Designing a minibinder against a Bacteroidota DUF3347 protein

The target, a DUF3347 domain-containing protein or one domain of it: MKNLKISIAAMLLLVSLTNAQEKEKMNHDHSKMNMDGMGNNTMLMAPEFNSQQLAVSYEHYIMIKTALVSSDSNEAKKEAKLLTASLKEVKGAETASNAAKIIENTEDLKSQRIAFSELSDAMAVLVKGNLKSGMIYKDFCPMALGGGAYWLSSEKEILNPYLGDKMLKCGNTESIIK

The starting binder, three helices in 75 residues: GDEDPFAEDFDIKSEEDYQAKLRVLERNKEQVLKRLRNSGDEDEREGAEEAEENMDEFREEFQAYAERRLRELAQ

Predicted complex (target, then binder):
Amino acid sequence: MKNLKISIAAMLLLVSLTNAQEKEKMNHDHSKMNMDGMGNNTMLMAPEFNSQQLAVSYEHYIMIKTALVSSDSNEAKKEAKLLTASLKEVKGAETASNAAKIIENTEDLKSQRIAFSELSDAMAVLVKGNLKSGMIYKDFCPMALGGGAYWLSSEKEILNPYLGDKMLKCGNTESIIK
Amino acid sequence: GDEDPFAEDFDIKSEEDYQAKLRVLERNKEQVLKRLRNSGDEDEREGAEEAEENMDEFREEFQAYAERRLRELAQ
């Protein structure tokens, strides 16, 4: 109980700096100002999809990206298996599914990152024109994989899945999918 | 030992190789900035300055690595 009280008090101090923003969280536009403090359960202008199956697939795609940012090949493999399963319900997803299967079937981080570039390009095609609201950042790093590579993100912050901790901030948003 | 991302993913073998990579970086920078600055999307236009700063910082880090690497190769 004392630890819970301390955690709540620390959370309230952070929330009091964002308290004007938290009271504005009932105003959807201001939730994006709290994005940095809310982690992966709260996203600024979170994308809403026309298809639930595409929404589920995109969520697993993001979990693969997050695993690769942390250089966690086992988590990337696990999420790729889930993505492959969800893509069976998405029309036109053969290219994305093939790339996800490569990630699912290896523990080699470099091989996973190569396939993730193909997956990212395929996912960009699938999500374009299929957002009901929100946005997705399409990011690019010119050094990734020797010739440049893309990824998708629901966060404006650049967290590079190809280089991870070597150059976490390598990249810039090249376009925004709405 | 050395976790230099340039050594693994963007290594330099010669002065010609270095200059070729610089030309690619400059072309990419110009294309990205032209698209962002001329976009009808306000969010994309607002991102252009940060993108330019990030690409310039990357180029400077790459040039520092490449110049060091070329000196090593000349020895």
């Amino acid at each position: 109980m004392k630890n819970l009280k301390i955690s709540i008090a620390a959370m309230l101090l952070l929330v009091s700096l964002t308290n004007a923003q938290e009271k504005e969280k009932m105003n959807h536009d201001h939730s994006k100002m709290n994005m940095d403090g809310m982690g992966n359960n709260t996203m600024l202008m979170a994308p809403e999809f026309n298809s639930q199956q595409l929404a589920v697939s995109y969520e697993h795609y993001i979990m693969i990206k997050t695993a690769l940012v942390s250089s966690d090949s086992n988590e990337a493999k696990k999420e790729a298996k889930l993505l492959t399963a969800s893509l069976k319900e998405v029309k036109g997803a053969e290219t994305a599914s093939n790339a996800a299967k490569i990630i699912e079937n290896t523990e080699d981080l470099k091989s996973q990152r190569i396939a993730f570039s193909e997956l990212s390009d395929a996912m960009a095609v699938l999500v374009k024109g299929n957002l009901k609201s929100g946005m997705i950042y399409k990011d690019f790093c010119p050094m990734a994989l020797g010739g440049g590579a893309y990824w998708l993100s629901s966060e404006k912050e650049i967290l590079n899945p190809y280089l991870g901790d070597k150059m976490l901030k390598c990249g810039n948003t090249e376009s925004i999918i709405k | 030992g050395d976790e230099d991302p340039f050594a693994e993913d963007f290594d330099i073998k010669s002065e010609e190789d270095y200059q070729a990579k610089l030309r690619v970086l400059e072309r990419n920078k110009e294309q990205v900035l032209k698209r962002l600055r001329n976009s009808g999307d306000e969010d994309e236009r607002e991102g252009a300055e940060e993108a330019e700063e990030n690409m310039d910082e990357f180029r400077e880090e790459f040039q520092a690595y490449a110049e060091r690497r070329l000196r090593e190769l000349a020895q």

The binder covers the target's Pro142, Met143 and Met167, follows a strand from Asn172 to Ile176, and pairs acidic side chains with Lys156, Lys166 and Lys178. Nothing here has been made or measured: all structures and outcomes are computed. Throughout, replaced residues are the binder's, and those they touch are the target's.

1. What does histidine do in place of Met55, which grazes Asn172 from helix 3? Predicted affinity is much higher, and this becomes the working design. His55 also only grazes Asn172, but the binder shifts, adding contacts from its Phe6 and Phe10 to the target's Leu163, Lys166 and Met167 while losing others. The repositioning may explain the gain.

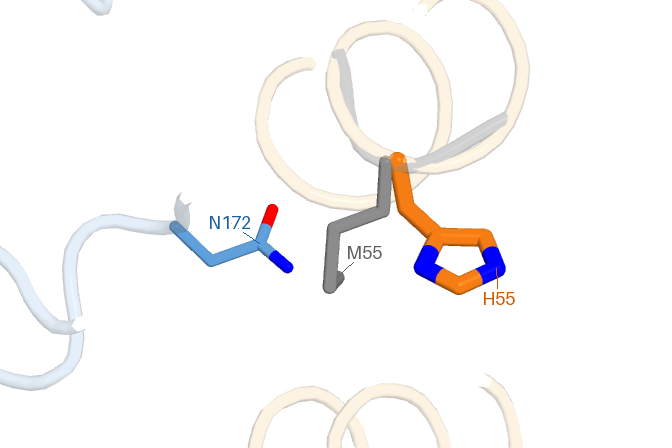
Histidine in place of Met55 near Asn172, with the old side chain gray, the new one orange and target residues blue. Each close-up shows one of several predicted models, with close polar atoms joined by dashes; the description keeps to bonds found in a majority of the models.

2. In helix 2, Lys21 rests on Met143 and Val24 on Pro142. How do asparagine and leucine fare in their respective places? The modelled interaction gets weaker. Both keep their partners, while the binder's Phe10 loses Leu163 and its Phe58 regains Met143, leaving no clear cause.

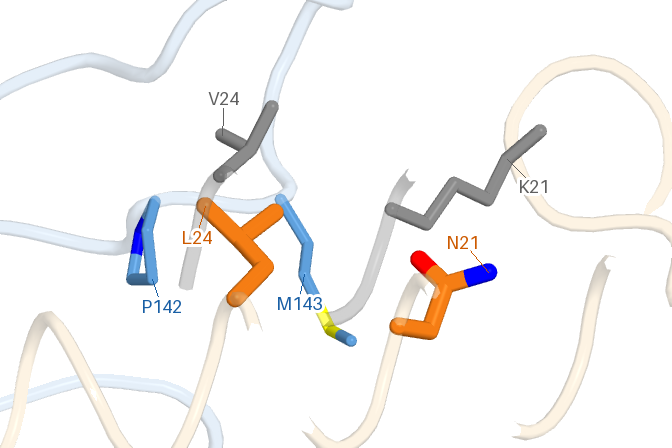
Asn21 and Leu24 with the target's Pro142 and Met143.

3. What about leucine in place of Phe6, tyrosine in place of Asp9, asparagine in place of Val32 and isoleucine in place of Asp41? Phe6 touches Lys166 and Met167, Asp9 nothing consistently, Val32 touches Glu174, and Asp41 pairs with Lys178. The set is predicted to diminish binding sharply. No reliable binding position emerges, so blame cannot be assigned.

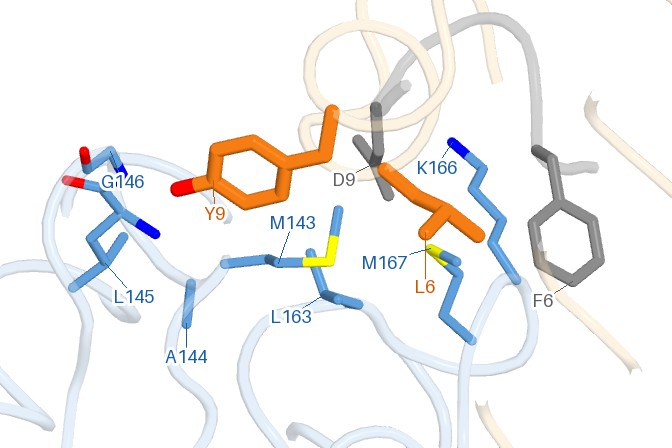
Leu6 and Tyr9 near the target's Met143, Leu163, Lys166 and Met167.

4. In helix 3, Asp43 touches Met135 and forms a salt bridge with Lys178, while Phe58 lies against Met167, Lys169 and Cys170. What follows from tyrosine in place of Asp43 and aspartate in place of Phe58? They are expected to hurt badly, and the binder's placement becomes uncertain. Burying a charge against sulfur-containing side chains is probably costly, as is removing Lys178's partner.

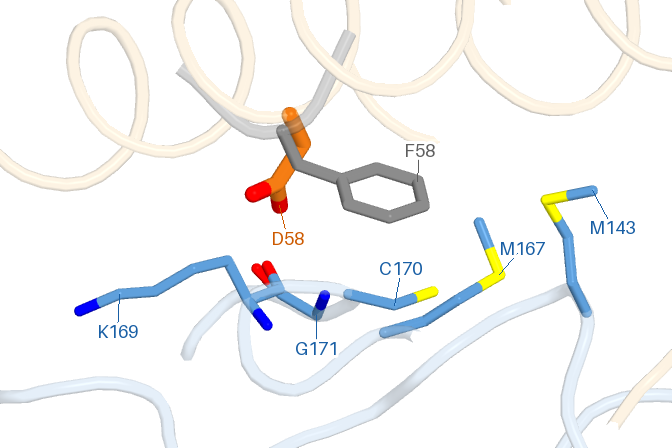
Asp58 near the target's Met143, Met167 and Cys170.

5. Arg35 in helix 2 holds Glu174 by a salt bridge and a backbone hydrogen bond. What happens with methionine in its place, plus leucine in place of Asp43, Lys178's partner? Predicted affinity is far lower. Met35 still touches Glu174, and Leu43 meets Met135 and Ile176, but nonpolar contact apparently cannot repay the lost polar bonds.

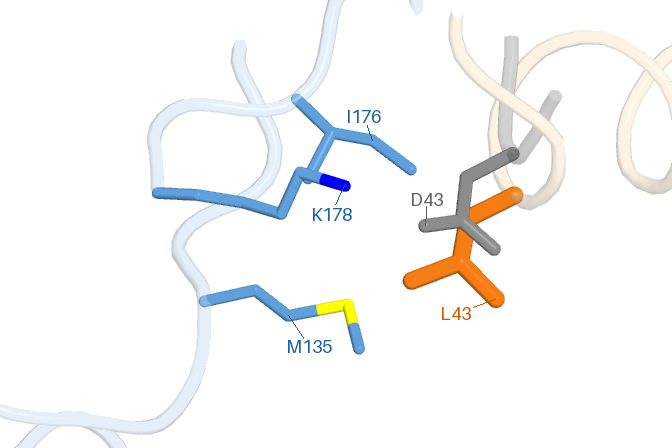
Leu43 with the target's Met135, Ile176 and Lys178.

6. Asn28 in helix 2 sits against Phe140 and Pro142; Asn54 in helix 3 brushes Lys156, Ile158, Gly171 and Asn172. How does alanine in place of Asn28 fare with glutamine in place of Asn54? The pair is predicted to be very harmful. Ala28 loses Phe140, and the binder shifts, with Gln54 hydrogen-bonding to the backbone of Lys156 and Thr173. Those bonds may come at the expense of overall fit.

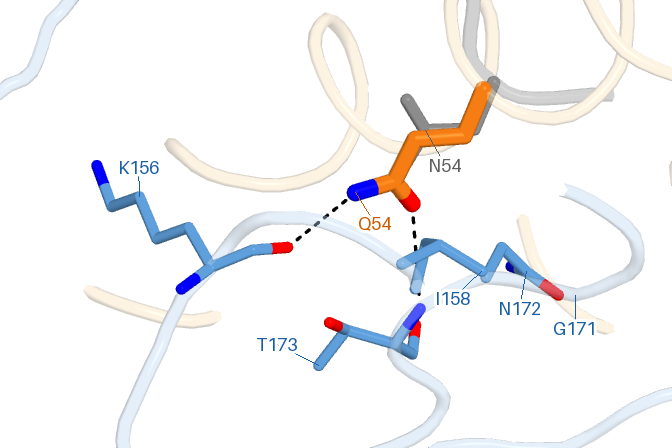
Gln54 with the target's Lys156, Ile158, Asn172 and Thr173.

7. What comes of phenylalanine in place of Leu36, which skims Thr173 and Glu174, and lysine in place of Glu57, which skims Lys169? The modelled interaction gets much weaker. Phe36 covers Thr173 through Ser175, but the binder's Glu44 loses Ser175 and its Phe6 loses Lys166. The ring may crowd the strand, and Lys57, without a lasting contact, may repel Lys169.

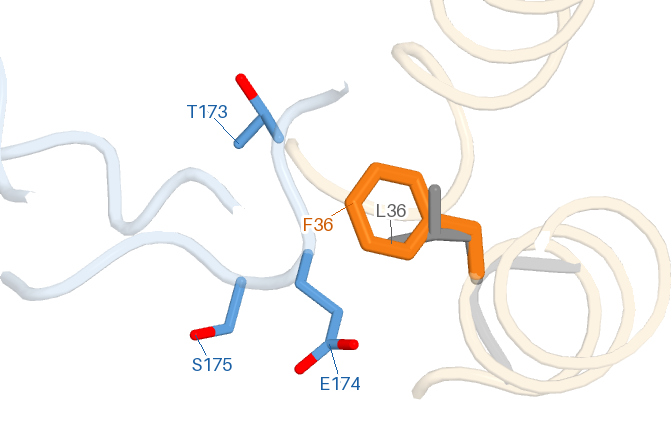
Phe36 beside the target's Thr173, Glu174 and Ser175.

8. What results from glutamate in place of both Pro5 and Asp43, phenylalanine in place of Leu25 and arginine in place of Glu52? Leu25 touches Met143, Asp43 meets Met135 and Lys178, and the others lack regular partners. Predicted affinity is much lower. Glu43 keeps the salt bridge, while Phe25 moves to Pro142 and the binder's Val24 loses it, so crowding there is one possibility.

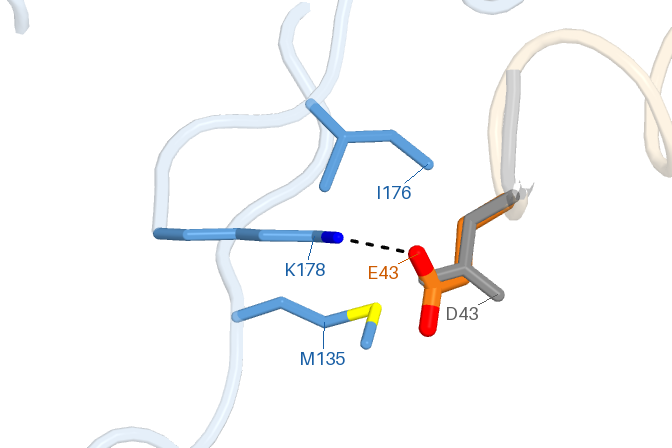
Glu43 with the target's Met135, Ile176 and Lys178.

9. How does threonine alone fare in place of Asn28, against Phe140 and Pro142? It is expected to hurt. Thr28 keeps both contacts, so they offer no explanation, though its branched side chain may suit the helix less well.

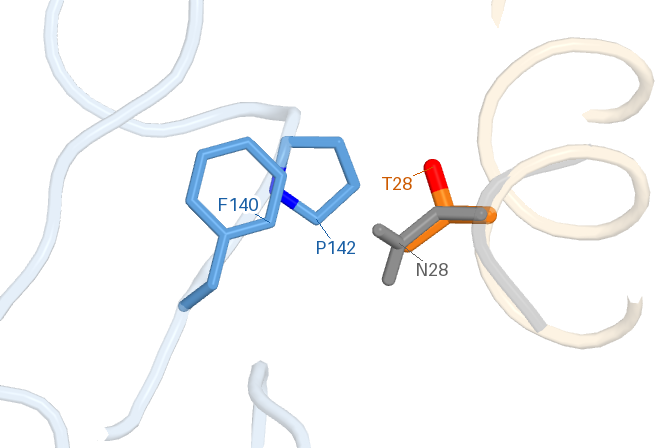
Thr28 against the target's Phe140 and Pro142.

10. Asp9 in helix 1 has no consistent target partner. What does glutamine do in its place? It is predicted to diminish binding greatly, leaving no dependable placement. The contacts cannot account for this, but the negative charge may matter near a lysine-rich surface.

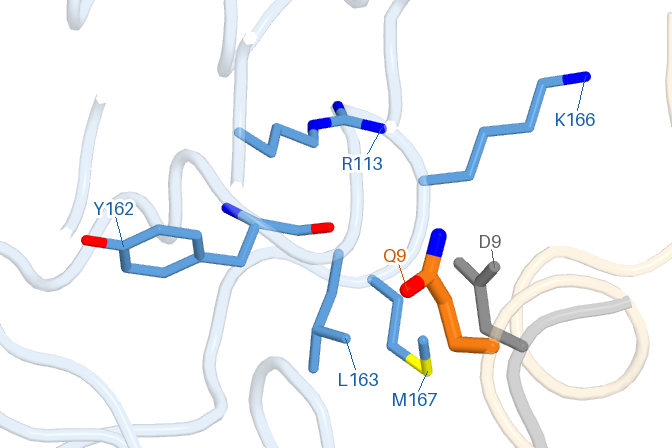
Gln9 near the target's Arg113, Leu163 and Lys166.

11. What about isoleucine in place of Phe10, phenylalanine in place of Lys21, serine in place of Glu44 and lysine in place of Glu61? Phe10 covers Met143, Leu163 and Met167; Lys21 touches Met143; Glu44 lies on Ser175 and Ile176, bonding to the latter's backbone; Glu61 grazes Lys169. Together they are predicted to be very harmful. The placement is uncertain, perhaps because two well-connected side chains shrink at once.

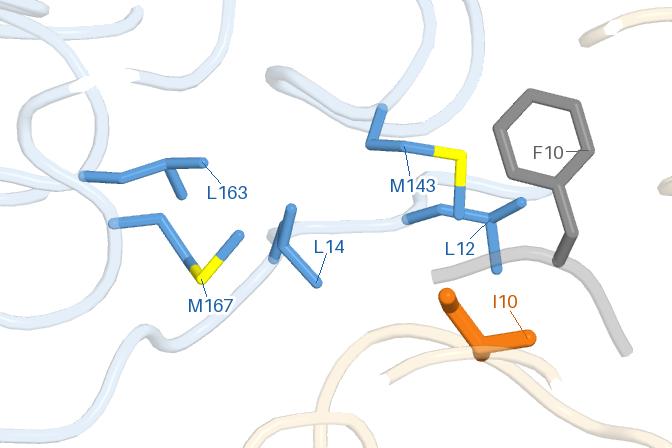
Ile10 near the target's Met143, Leu163 and Met167.

12. What is the effect of aspartate in place of Asn28, beside Phe140 and Pro142, and arginine in place of Asp43, beside Lys178? Predicted affinity is far lower, with no trustworthy arrangement. Arg43 plausibly repels Lys178, and Asp28 would bring charge to a nonpolar surface.

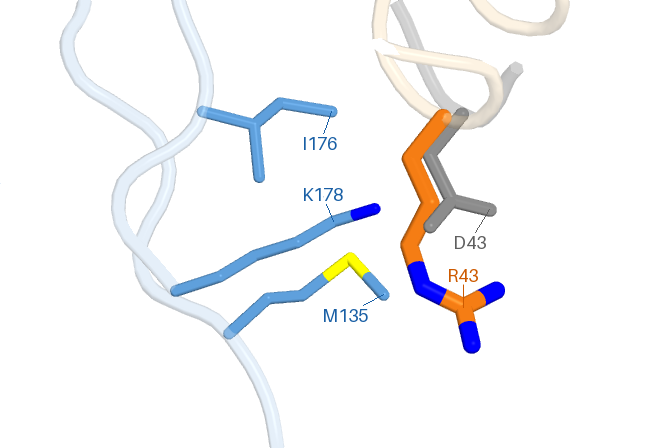
Arg43 near the target's Met135, Ile176 and Lys178.

13. In helix 3, Gly47 makes no lasting contact and Glu50 leans on Lys156. How do leucine in place of Gly47 and aspartate in place of Glu50 fare? They are predicted to boost binding, and both join the working design. The binder shifts, Leu47 nestles among Tyr137, Lys156, Thr173 and Ile176, and Asp50 forms a salt bridge with Lys156. Filling the space left by glycine probably helps, though neither replacement is tried alone.

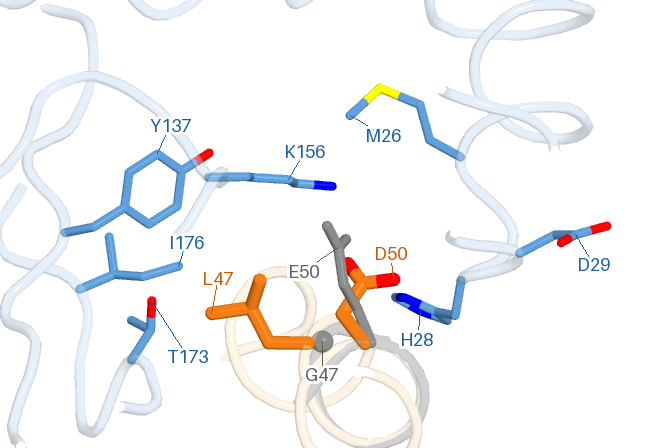
Leu47 and Asp50 with the target's Tyr137, Lys156, Thr173 and Ile176.

14. Phe6 now lies on Lys110 and Arg113, Phe62 touches Met143, and Ile12 and Glu52 have no regular partners. What follows from glutamate in place of Phe6, valine in place of Ile12, arginine in place of Glu52 and tryptophan in place of Phe62? The modelled interaction gets stronger, and all four are kept. Glu6 pairs with Arg113 and hydrogen-bonds to Ser71, Trp62 spans Met143 and Met167, and the binder's Asp9 and Phe10 gain contacts. Val12 and Arg52 stay uninvolved, so charge matching and the broader ring are the likelier contributors.

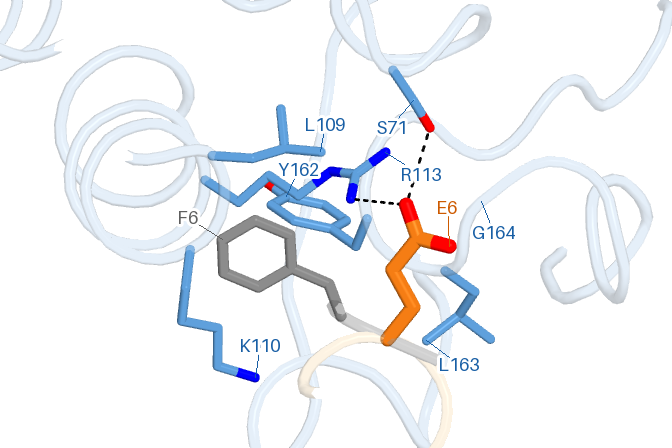
Glu6 with the target's Ser71, Lys110 and Arg113.

15. What does tryptophan do in place of Glu44, which lies on Ser175 and bonds to Ile176's backbone? It is expected to hurt severely. Trp44 finds no stable contact, the binder's Asp43 loses Lys178, and its Leu47 loses Tyr137. The bulky ring seems unable to anchor this end of helix 3.

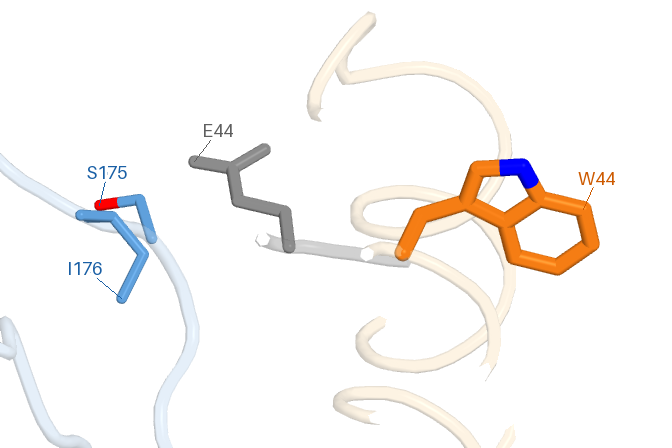
Trp44 near the target's Ser175 and Ile176.

16. Asn54 now touches Ile158 and hydrogen-bonds to the backbone of Lys169 and Gly171. What happens with leucine in its place, plus glutamine in place of Glu44, at Ser175 and Ile176? Predicted affinity is much lower. Gln44 preserves the old contacts, whereas Leu54 loses both hydrogen bonds and merely brushes Ile158. That points to position 54, although the lost charge at 44 could contribute.

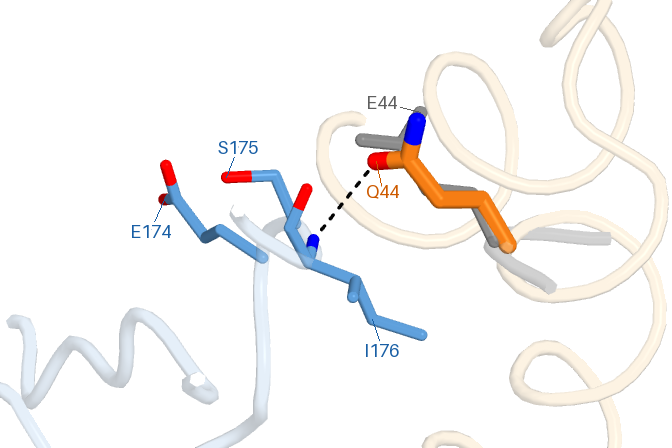
Gln44 with the target's Glu174, Ser175 and Ile176.

17. What about valine in place of Pro5, tryptophan in place of Glu8, glutamate in place of Asp9 and lysine in place of Arg35? Pro5 has no firm contact and Glu8 grazes Lys110. Asp9 now pairs with Lys110, touches Ala144 and Leu163 and bonds to Leu145's backbone, while Arg35 bonds to Glu174's. The set is predicted to diminish binding sharply, and no convincing placement remains. Retaining charge at 9 and 35 may not preserve hydrogen-bond geometry, but the other replacements could also be responsible.

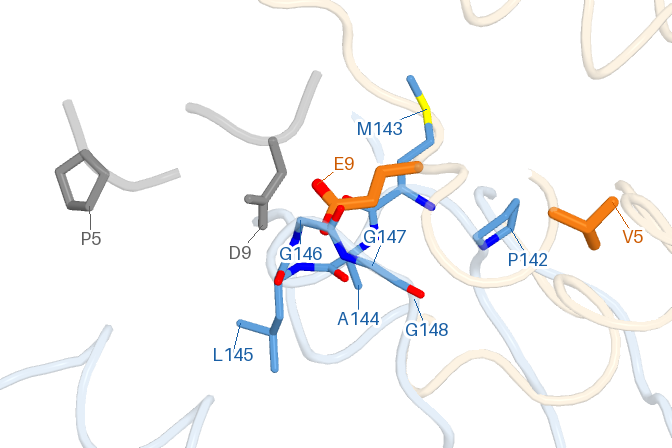
Val5 and Glu9 near the target's loop from Pro142 to Gly148.

The best design comes from trial 14 and has a confidently modelled interface, with predicted binding far above the start: GDEDPEAEDFDVKSEEDYQAKLRVLERNKEQVLKRLRNSGDEDERELAEDARENHDEFREEWQAYAERRLRELAQ

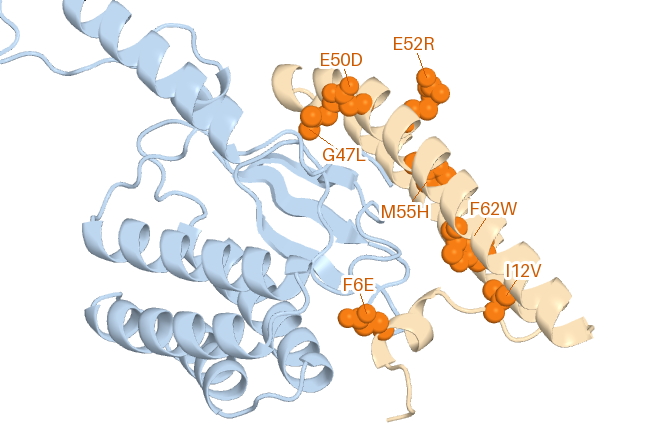
The final complex, with the target pale blue, the binder pale orange and side chains that differ from the start as orange spheres.

The predictions favor aromatic side chains at binder positions 10, 58 and 62 over the target's Met143 and Met167, and leucine at 47 against its Tyr137 and Ile176. Around these, they favor acids at 6, 9, 41 and 43, facing the target's Arg113, Lys110 and Lys178. The binder's Asp9, Arg35, Glu44 and Asn54 supply hydrogen bonds to the target's backbone. Histidine is preferred to methionine at 55, and asparagine to threonine at 28, for reasons that remain unclear.

They disfavor neutral glutamine at 9 and tryptophan at 44. Less certainly, since these come in combinations, they advise against burying charge on the methionine patch, trading polar bonds for nonpolar contact, and placing positive charge opposite the target's lysines.